The target is small ribosomal subunit protein eS17, from an archaeon of the DPANN group, and the binder is a nanobody; residues are numbered sequentially along each chain as shown.

Target sequence: MGRIKTDMVKRVSIQLVETHPEKFSRNFERNKEALKGLAEVRSKKLRNVIAGYSVRLKRQSEEGTKSRRKKL

Starting nanobody, the first baseline: QVQLVESGGGSVQAGGSLRLSCAASGNVSSIIYMGWFRQAPGKEREGVAALIPAIYIIYYADSVKGRFTVSLDNAKNTVYLQMNSLKPEDTALYYCAAGPRMPIYDGREDDEYNYWGQGTQVTVSA

Here is the predicted structure of the unmutated complex.
Amino acid sequence: MGRIKTDMVKRVSIQLVETHPEKFSRNFERNKEALKGLAEVRSKKLRNVIAGYSVRLKRQSEEGTKSRRKKL
Amino acid sequence: QVQLVESGGGSVQAGGSLRLSCAASGNVSSIIYMGWFRQAPGKEREGVAALIPAIYIIYYADSVKGRFTVSLDNAKNTVYLQMNSLKPEDTALYYCAAGPRMPIYDGREDDEYNYWGQGTQVTVSA
Repeated sequence: MGRIKTDMVKRVSIQLVETHPEKFSRNFERNKEALKGLAEVRSKKLRNVIAGYSVRLKRQSEEGTKSRRKKL
Repeated sequence: QVQLVESGGGSVQAGGSLRLSCAASGNVSSIIYMGWFRQAPGKEREGVAALIPAIYIIYYADSVKGRFTVSLDNAKNTVYLQMNSLKPEDTALYYCAAGPRMPIYDGREDDEYNYWGQGTQVTVSA
């Protein structure tokens, strides 16, 4: 039960970043504020987890883009 | 199998309020994601709101933010759409939808839902 909810929260983070890539960045506090405008989240803990994971997703996306360029 | 039945539609003057209900029955434990959609005459169906019941996260379309509110009554397996400050452009047939999988996007794309209600008409007069 707890693991299922954790997977859902990670998927929400992915959904938000994929749907609104321009509103998320590597900055946690900016991502927290962006999340307020995009989704109603009952739990402060869930909101912080989503914002934190969104930072990781943006970092990975930007580093992945650089890696793709290097291969060429 | 999941069945969805919408209710609460009707006619109201601009500035008024309506509360839509979506009662779910059948294998309701299989529902992972729910959404509200609407279709105005001559337009494509559009997502209005989406809900992940297990963790209570709700998304809203920009056109309805601050005016529409989604809520859930788990005991009745019913999702509500409270529509306030209604405008003539909110006139549409409103649908409830549900699916057994997390959608790829924020749940406003209708092709990611498996179960649909019949729709309930909302008419907002100037």

Everything said here about structure and binding, including whether a change helped or hurt, was computed, and none of it has been measured in a laboratory.

The first design combined Y56F + I57L, two neighbouring changes in CDR2, and the pair was predicted to be harmful. In the baseline, the binder's Tyr56 lay against the target's Arg42, while Ile57 filled a spot beside Val12 and Val41. The mutant could not be placed reliably on the target, so there are no new contacts to compare. Leucine is as greasy as isoleucine but branches at a different point, so a poorer fit at position 57 is one possible reason. The loss of the tyrosine hydroxyl at 56 is another, and the two were not separated. The baseline stayed as it was.

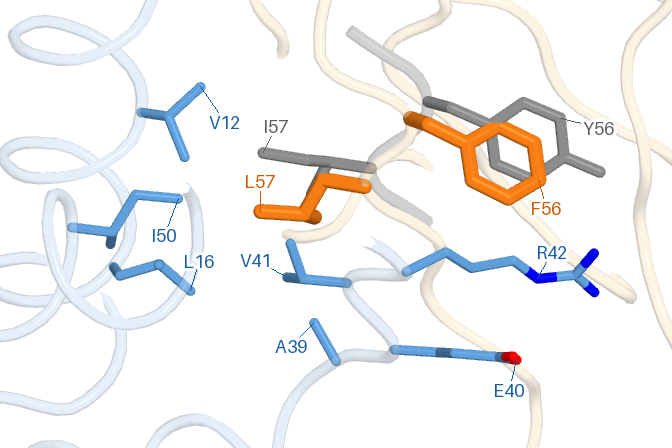
Close-up of Y56F and I57L, with the old side chains in gray, the new ones in orange and target residues in blue, including Val12, Val41 and Arg42. Only one of the repeated predictions is pictured each time, with dashes for its possible hydrogen bonds; the text counts only contacts that most of the models share.

Next came I32W + Y59E + D106E, one mutation in each CDR, and together they were predicted to be strongly harmful. Ile32 had touched the target's Met8. Tyr59 had hydrogen-bonded to Gln15 and rested on Leu16 and Ala39, and Asp106 had only grazed the target near Gln15, Thr19 and His20. No trustworthy arrangement emerged for the mutant. Y59E is a plausible contributor, since it put a charged group where an aromatic ring had sat against the nonpolar Leu16 and Ala39, but the other two changes may have shared in the damage. The baseline was kept.

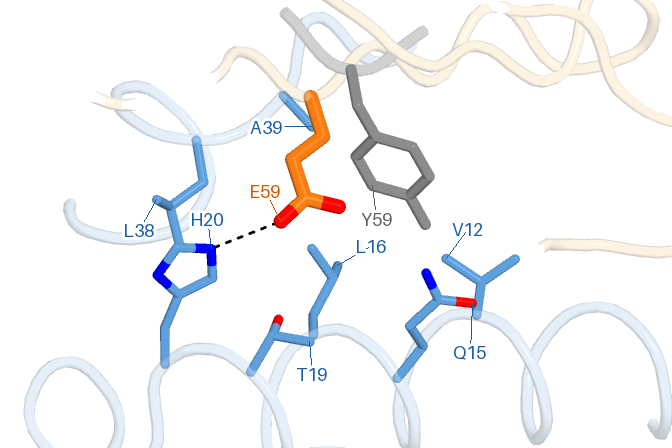
Close-up of Y59E, with target residues including Gln15, Leu16 and Ala39.

Y56R + Y105D followed, and this design too was predicted to be harmful. Tyr56 in CDR2 had been lying against the target's Arg42, and Tyr105 in CDR3 had made a hydrogen bond to Gln15 through its backbone. The model gave no dependable position for the mutant. Placing an arginine opposite Arg42 sets two positive charges near each other, which probably counted against it, although Y105D cannot be excused. The starting sequence remained the baseline.

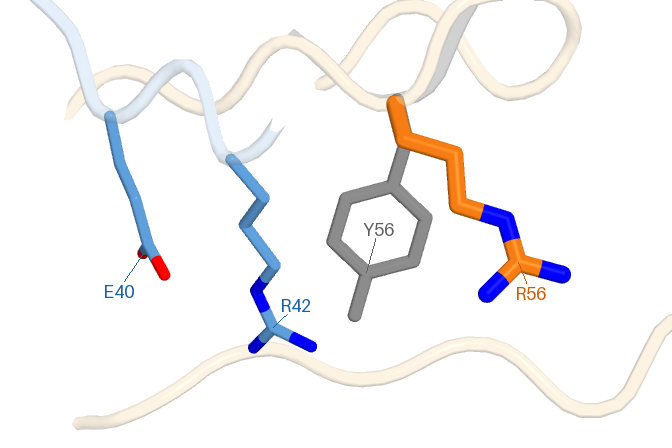
Close-up of Y56R, with the target's Glu40 and Arg42.

I104G + E109R, both in CDR3, was predicted to be helpful. Neither residue did much at the interface: position 104 only brushed Gln15 before and after, and position 109 had no steady contact either way. The differences appeared nearby, where the binder's Tyr105 now lay against Thr19 and His20 and hydrogen-bonded to His20. In exchange, Tyr105 gave up its backbone hydrogen bond to Gln15, and Tyr59 lost its own bond to the same residue. Glycine's small size and flexibility may have let the loop resettle, but the contacts do not show which mutation mattered. Both were carried forward into a new baseline.

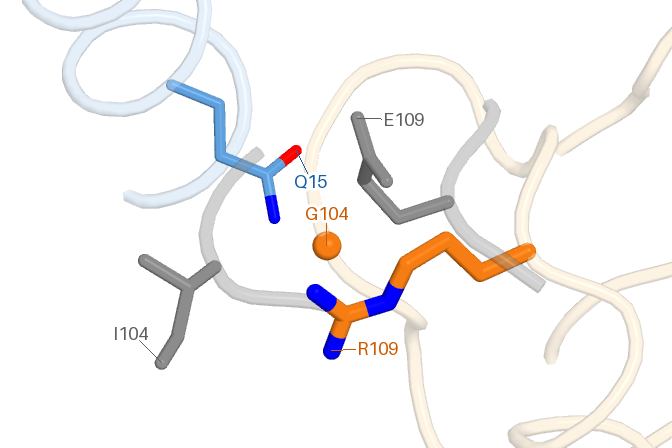
Close-up of I104G and E109R, with the target's Gln15.

On that new baseline, I55V + P103S + Y105F was predicted to be strongly harmful. Ile55 in CDR2 had been nestled among Lys5, Met8 and Val9 of a target helix. In CDR3, Pro103 held Gln15 through a backbone hydrogen bond, and Tyr105 contacted Thr19 and His20. The mutant's binding position could not be modelled with any assurance. Valine is one carbon smaller than isoleucine and would fill the pocket less completely, while phenylalanine cannot form tyrosine's hydroxyl hydrogen bond to His20; either could have contributed. None of the three was kept.

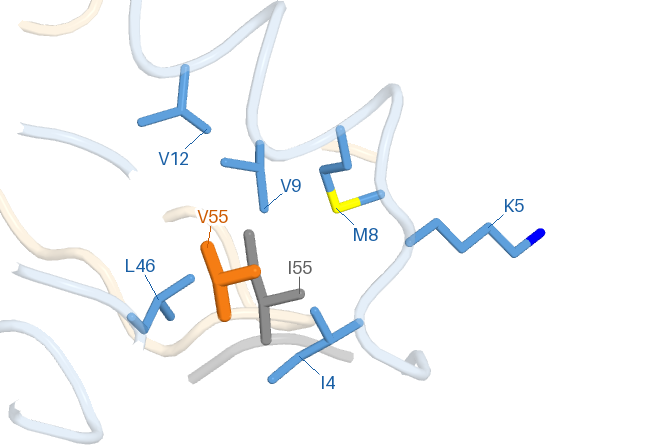
Close-up of I55V, with target residues including Lys5, Met8 and Val9.

Y56F + Y59H + P103G was likewise predicted to be harmful. By this stage the binder's Tyr56 was both hydrogen-bonded to Arg42 and lying against it, Tyr59 rested on Ala39, and Pro103 kept its backbone bond to Gln15. Again the model offered no reliable pose. Phenylalanine cannot replace the hydrogen bond that tyrosine's hydroxyl can make, which may explain part of the loss, but the other two changes touched contacting positions as well. The baseline did not move.

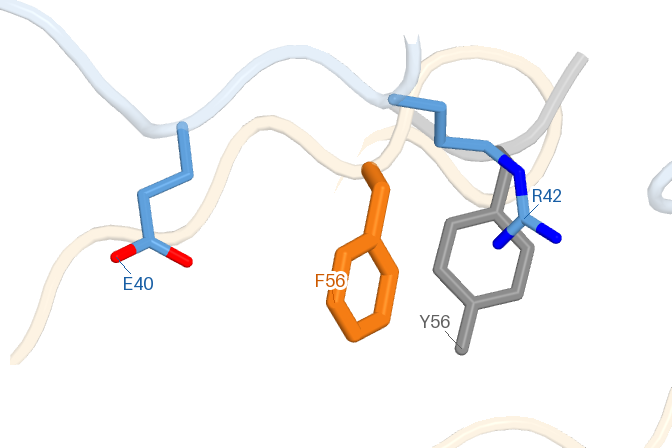
Close-up of Y56F, with the target's Glu40 and Arg42.

The next design, I55W + I58R + M102E, was predicted to be strongly harmful. All three positions were in use: Ile55 against Lys5, Met8 and Val9; Ile58 against Glu40, with a backbone-to-backbone hydrogen bond as well; and Met102 against Met8 and Arg11, with a backbone hydrogen bond to Arg11. The altered binder had no settled place on the target. Tryptophan is much bulkier than isoleucine and may not have fitted the space at 55, though with three contact residues replaced at once the blame cannot be assigned. The baseline was unchanged.

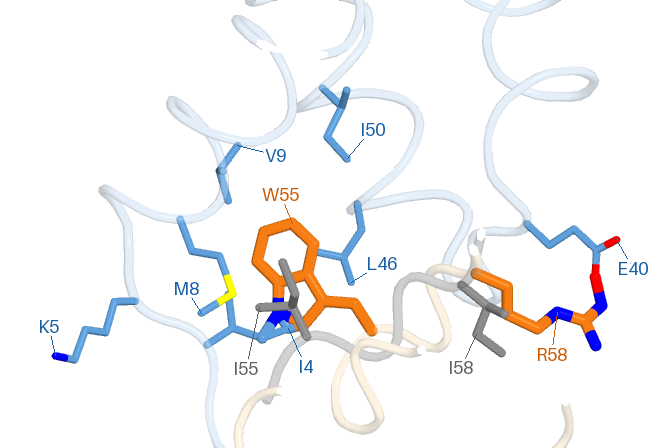
Close-up of I55W and I58R, with target residues including Lys5, Met8, Val9 and Glu40.

Y56E + M102F was predicted to be helpful. At position 56, tyrosine's hydrogen bond to Arg42 gave way to a salt bridge, as expected when a negative side chain faces a positive one. In CDR3, Phe102 still covered Met8 and Arg11 and now reached Val12 too. There were costs, as Ile32 lost its touch on Met8 and Tyr105 its contacts with His20. The broader aromatic surface at 102 and the new charge pairing at 56 are both reasonable explanations, and this design does not tell them apart. Both mutations joined the baseline.

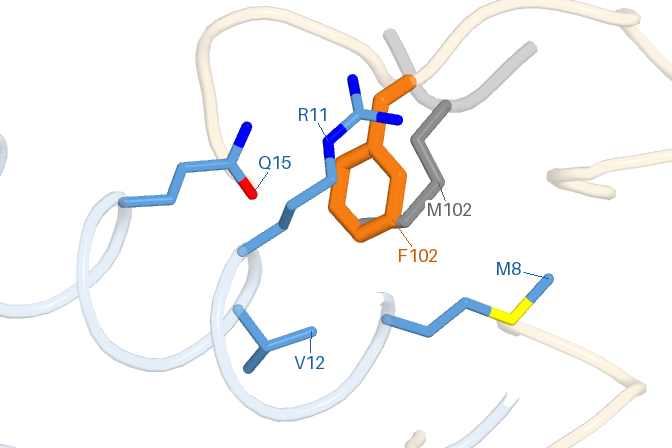
Close-up of M102F, with the target's Met8, Arg11, Val12 and Gln15.

I58L + Y59F, a conservative pair in CDR2, was nonetheless predicted to be harmful. Leu58 preserved the backbone hydrogen bond with Glu40 and even gained contact with Arg42, and Phe59 stayed against Ala39 just as tyrosine had. The one recorded loss was elsewhere, where Phe102 no longer touched Met8. That is a thin explanation, and the contacts do not really account for the result. Ile58 and Tyr59 were retained.

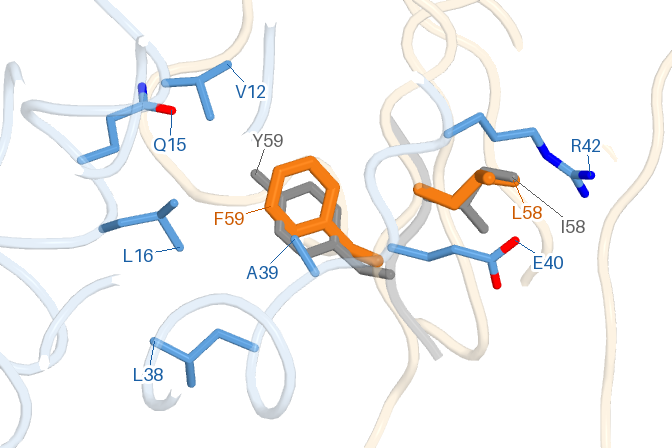
Close-up of I58L and Y59F, with target residues including Leu16, Ala39, Glu40 and Arg42.

With I57V + D106F, the prediction was helpful. Val57, a little smaller than isoleucine, kept Val41 but let go of Val12. Position 106 in CDR3 changed far more: aspartate had made no steady contact, whereas phenylalanine covered Gln15, Leu16 and Thr19. Ile32 also regained Met8, Ile55 reached Leu46, and Glu56 formed a backbone-to-backbone hydrogen bond with Arg42. The most likely source of the gain is the new aromatic surface at 106, although I57V was never tested alone. Both changes were carried forward.

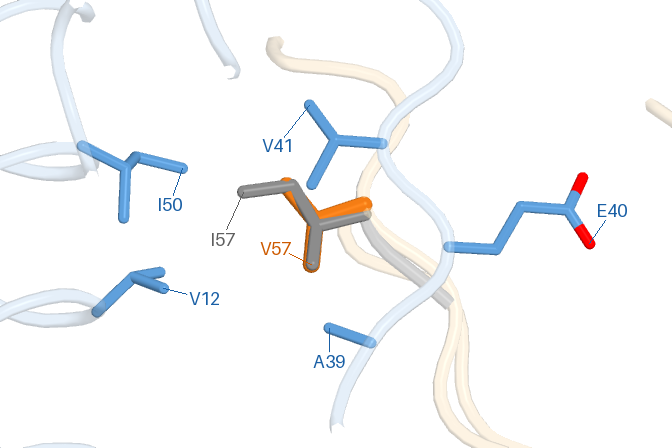
Close-up of I57V, with target residues including Val12 and Val41.

E56Y + G104I was predicted to be harmless, with no real change in either direction. Tyr56 kept the backbone bond with Arg42 and added a hydrogen bond from its side chain, while Ile104 made a backbone hydrogen bond to Gln15. Against that, Phe102 lost its contact with Gln15. Tyrosine and glutamate can both interact favourably with an arginine, which may be why the swap cost nothing. With no gain to justify it, the pair was not adopted, so Glu56 and Gly104 stayed.

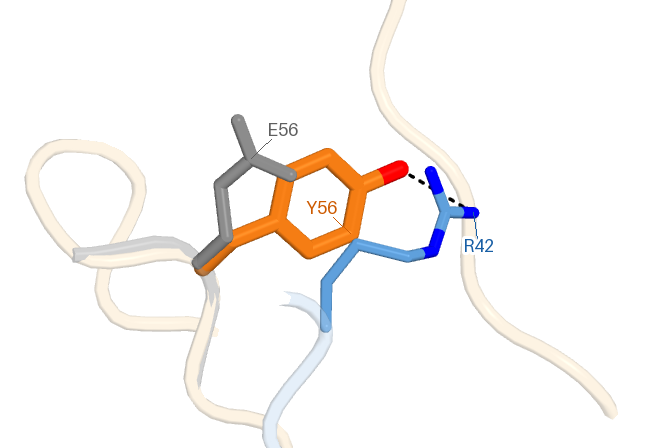
Close-up of E56Y, with the target's Arg42.

I58P + P103E was predicted to be strongly harmful. Ile58 had paired its backbone with that of the target's Glu40, and Pro103 had held Gln15 through its own backbone. The mutant's placement could not be trusted. Proline lacks the backbone N–H that other residues have and is a poor choice where backbone pairing matters, so I58P is a natural suspect, but P103E was changed in the same step. The baseline stood.

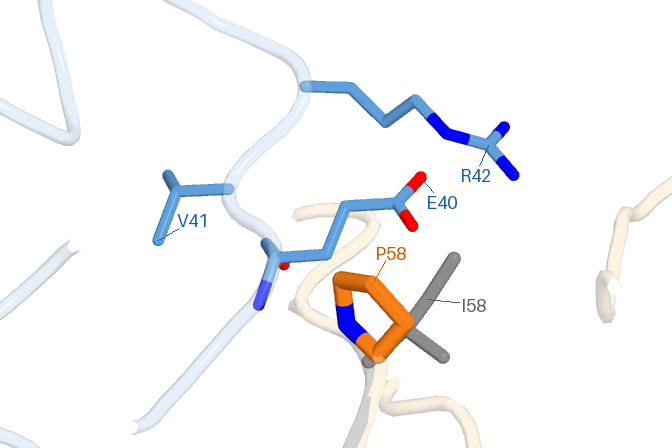
Close-up of I58P, the variant laid onto the earlier design's pose, with the target's Glu40, Val41 and Arg42.

I32K + E56Y + G104R was predicted to be harmful. Lys32 merely grazed Met8, where isoleucine had made proper contact. Tyr56 kept its backbone bond and its packing against Arg42, and Arg104 gained a backbone hydrogen bond to Gln15. Since E56Y had already proved harmless alongside G104I, suspicion falls on the other two. Each added a positive charge to a binder facing a target rich in lysine and arginine, which may have worked against it. None was carried forward.

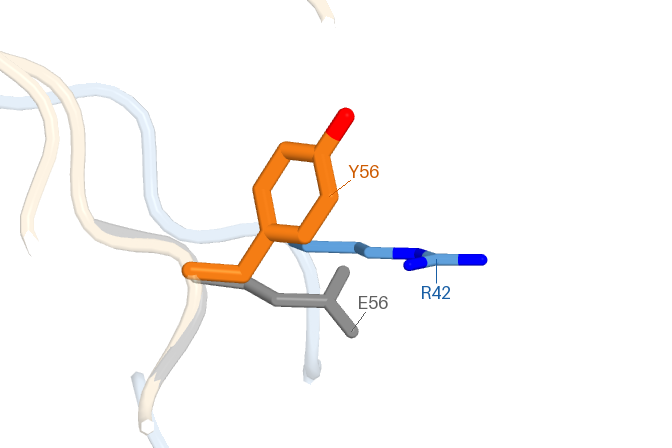
Close-up of E56Y, made alongside I32K and G104R, with the target's Arg42.

A54W + I55L, side by side in CDR2, was predicted to be strongly harmful. Ala54 had been a small residue tucked against Met8; Trp54 turned up against Ile4 and Lys5 instead. Leu55 kept every contact isoleucine had made, with Lys5, Met8, Val9 and Leu46. The contacts therefore point towards A54W, whose bulk was probably hard to accommodate, without clearing I55L. The baseline held.

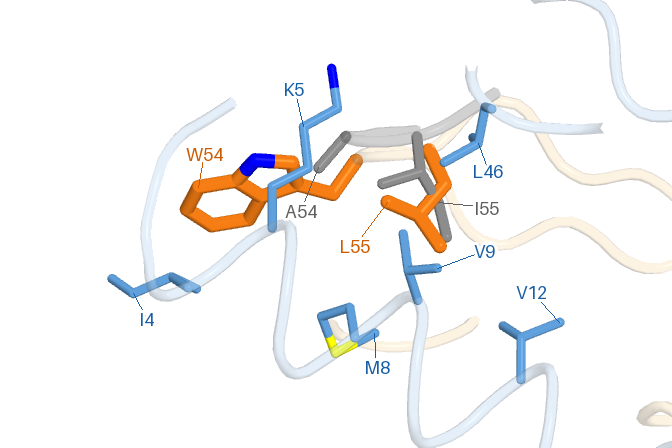
Close-up of A54W and I55L, with target residues including Ile4, Lys5, Met8 and Leu46.

Y59I + F102K was also predicted to be strongly harmful. Ile59 shifted from Ala39 to Leu16. Lys102 retained only a backbone hydrogen bond to Arg11, where phenylalanine had covered Met8, Arg11, Val12 and Gln15. A few contacts appeared elsewhere, such as Tyr33 to Arg11, but Glu56 lost Arg42 and Pro103 lost Gln15. Swapping a large nonpolar ring for a positive charge near Arg11 is a likely part of the trouble, with Y59I an unresolved second factor. Phe102 and Tyr59 stayed.

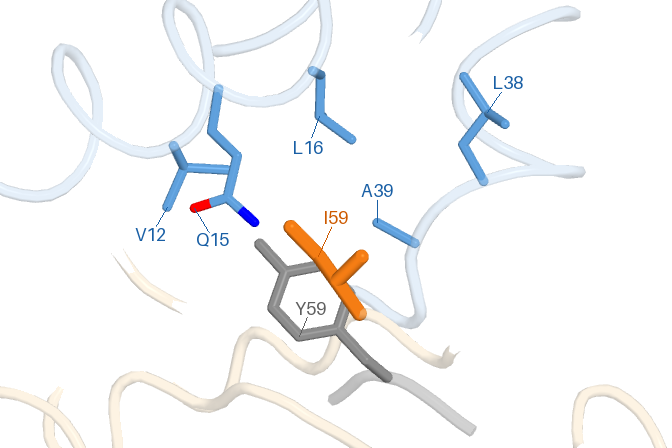
Close-up of Y59I, with target residues including Leu16 and Ala39.

Y33I + E56Y + G104E was predicted to be helpful. Position 33 in CDR1 made no steady contact before or after, and Glu104 only skimmed Gln15, as glycine had. Tyr56 added a side-chain hydrogen bond to Arg42, but the same exchange had earlier brought no gain alongside G104I. The contacts thus leave the improvement largely unexplained; a negative charge at 104 facing a strongly basic target is one possibility. All three mutations entered the baseline, returning position 56 to its original tyrosine.

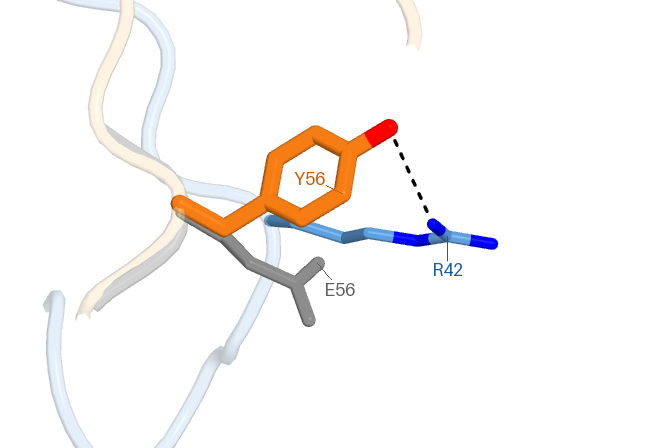
Close-up of E56Y, made alongside Y33I and G104E, with the target's Arg42.

I55G + F102Y + F106Y was predicted to be strongly harmful. Ile55 had been lodged among Lys5, Met8, Val9 and Leu46, with Phe102 and Phe106 covering the neighbouring stretch from Met8 to Thr19. The model found no convincing pose for the mutant. Glycine has no side chain to fill the space isoleucine occupied, which is probably a serious loss, while the added hydroxyls at 102 and 106 may or may not have mattered. The baseline was left alone.

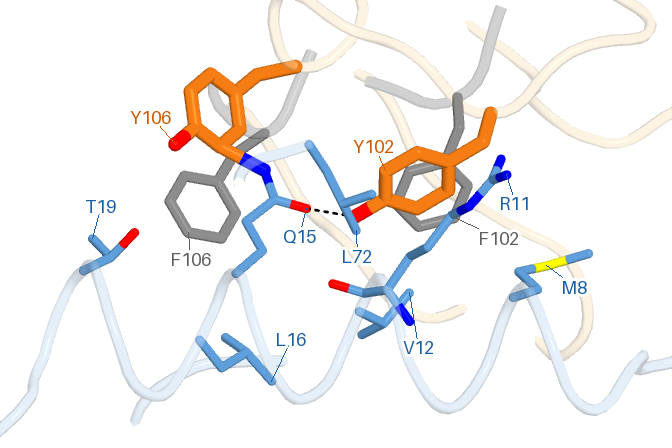
Close-up of F102Y and F106Y, with target residues including Met8, Arg11, Val12, Gln15, Leu16 and Thr19.

I55V + F102L was predicted to be strongly harmful as well. Val55 held on to Met8 and Val9 but lost Lys5 and Leu46, and Leu102 kept Met8 and Arg11 but lost Val12 and Gln15. Tyr56 also lost its side-chain hydrogen bond to Arg42, and Val57 its contact with Val41. Both replacements are smaller than the originals, and less buried nonpolar surface is the likely common cause. Neither was kept.

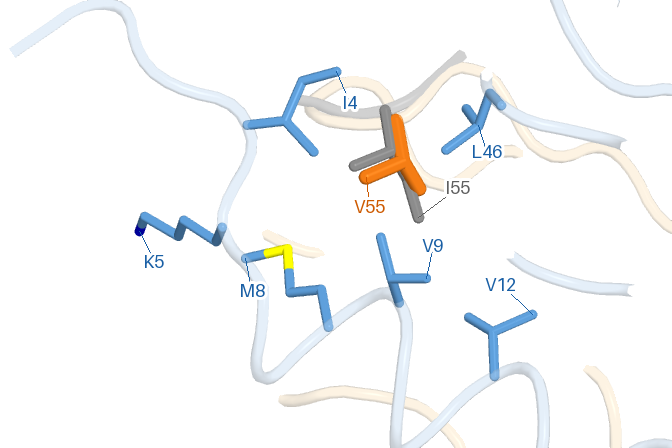
Close-up of I55V, with target residues including Lys5, Met8, Val9 and Leu46.

The best design overall was therefore the one that introduced Y33I + E56Y + G104E. Relative to the start it carries Y33I, I57V, M102F, I104E, D106F and E109R, and it was predicted to be a far better binder.

Final nanobody: QVQLVESGGGSVQAGGSLRLSCAASGNVSSIIIMGWFRQAPGKEREGVAALIPAIYVIYYADSVKGRFTVSLDNAKNTVYLQMNSLKPEDTALYYCAAGPRFPEYFGRRDDEYNYWGQGTQVTVSA

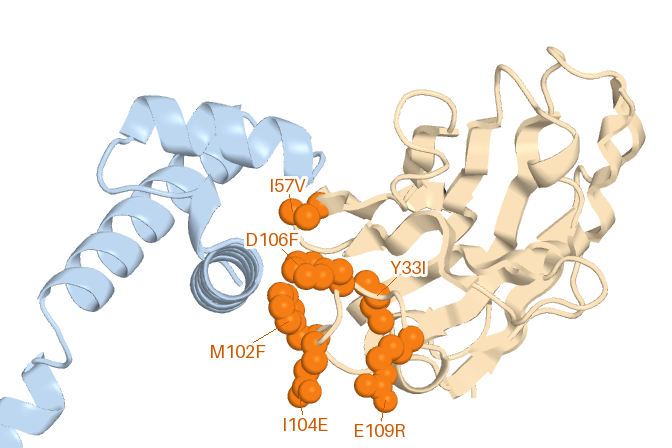
The whole final complex, with the target in pale blue, the binder in pale orange and the side chains that differ from the start as orange spheres.

The predictions favor a binder that lays nonpolar side chains along the target helix running from Lys5 to Thr19 and deals separately with the polar loop from Ala39 to Arg42. On the helix, position 55 looks best as isoleucine: valine, leucine, tryptophan and glycine all appeared in strongly harmful designs, though always with other changes. Position 102 favors phenylalanine, since glutamate, lysine, tyrosine and leucine all featured in losing combinations. Phenylalanine also looks good at 106, small alanine at 54 and isoleucine at 32, where tryptophan and lysine both came up in losing designs.

At the loop, position 56 should offer Arg42 a hydrogen-bonding or negative side chain. Tyrosine and glutamate both served, while arginine and phenylalanine sat in harmful designs. Isoleucine at 58 and tyrosine at 59 are best left alone, as every replacement tried there came in a harmful combination, and so is Pro103, whose backbone holds Gln15. Tyr60 and Lys65, which hydrogen-bond to Glu40 and to the backbone of Gly37, were never varied, so keeping them is simply prudent.

The main things to avoid are extra positive charge facing this basic surface, oversized side chains at 54 and 55, and trimming the nonpolar residues that cover the helix. Because every design changed at least two positions, these are well-supported leanings of the model, not isolated effects.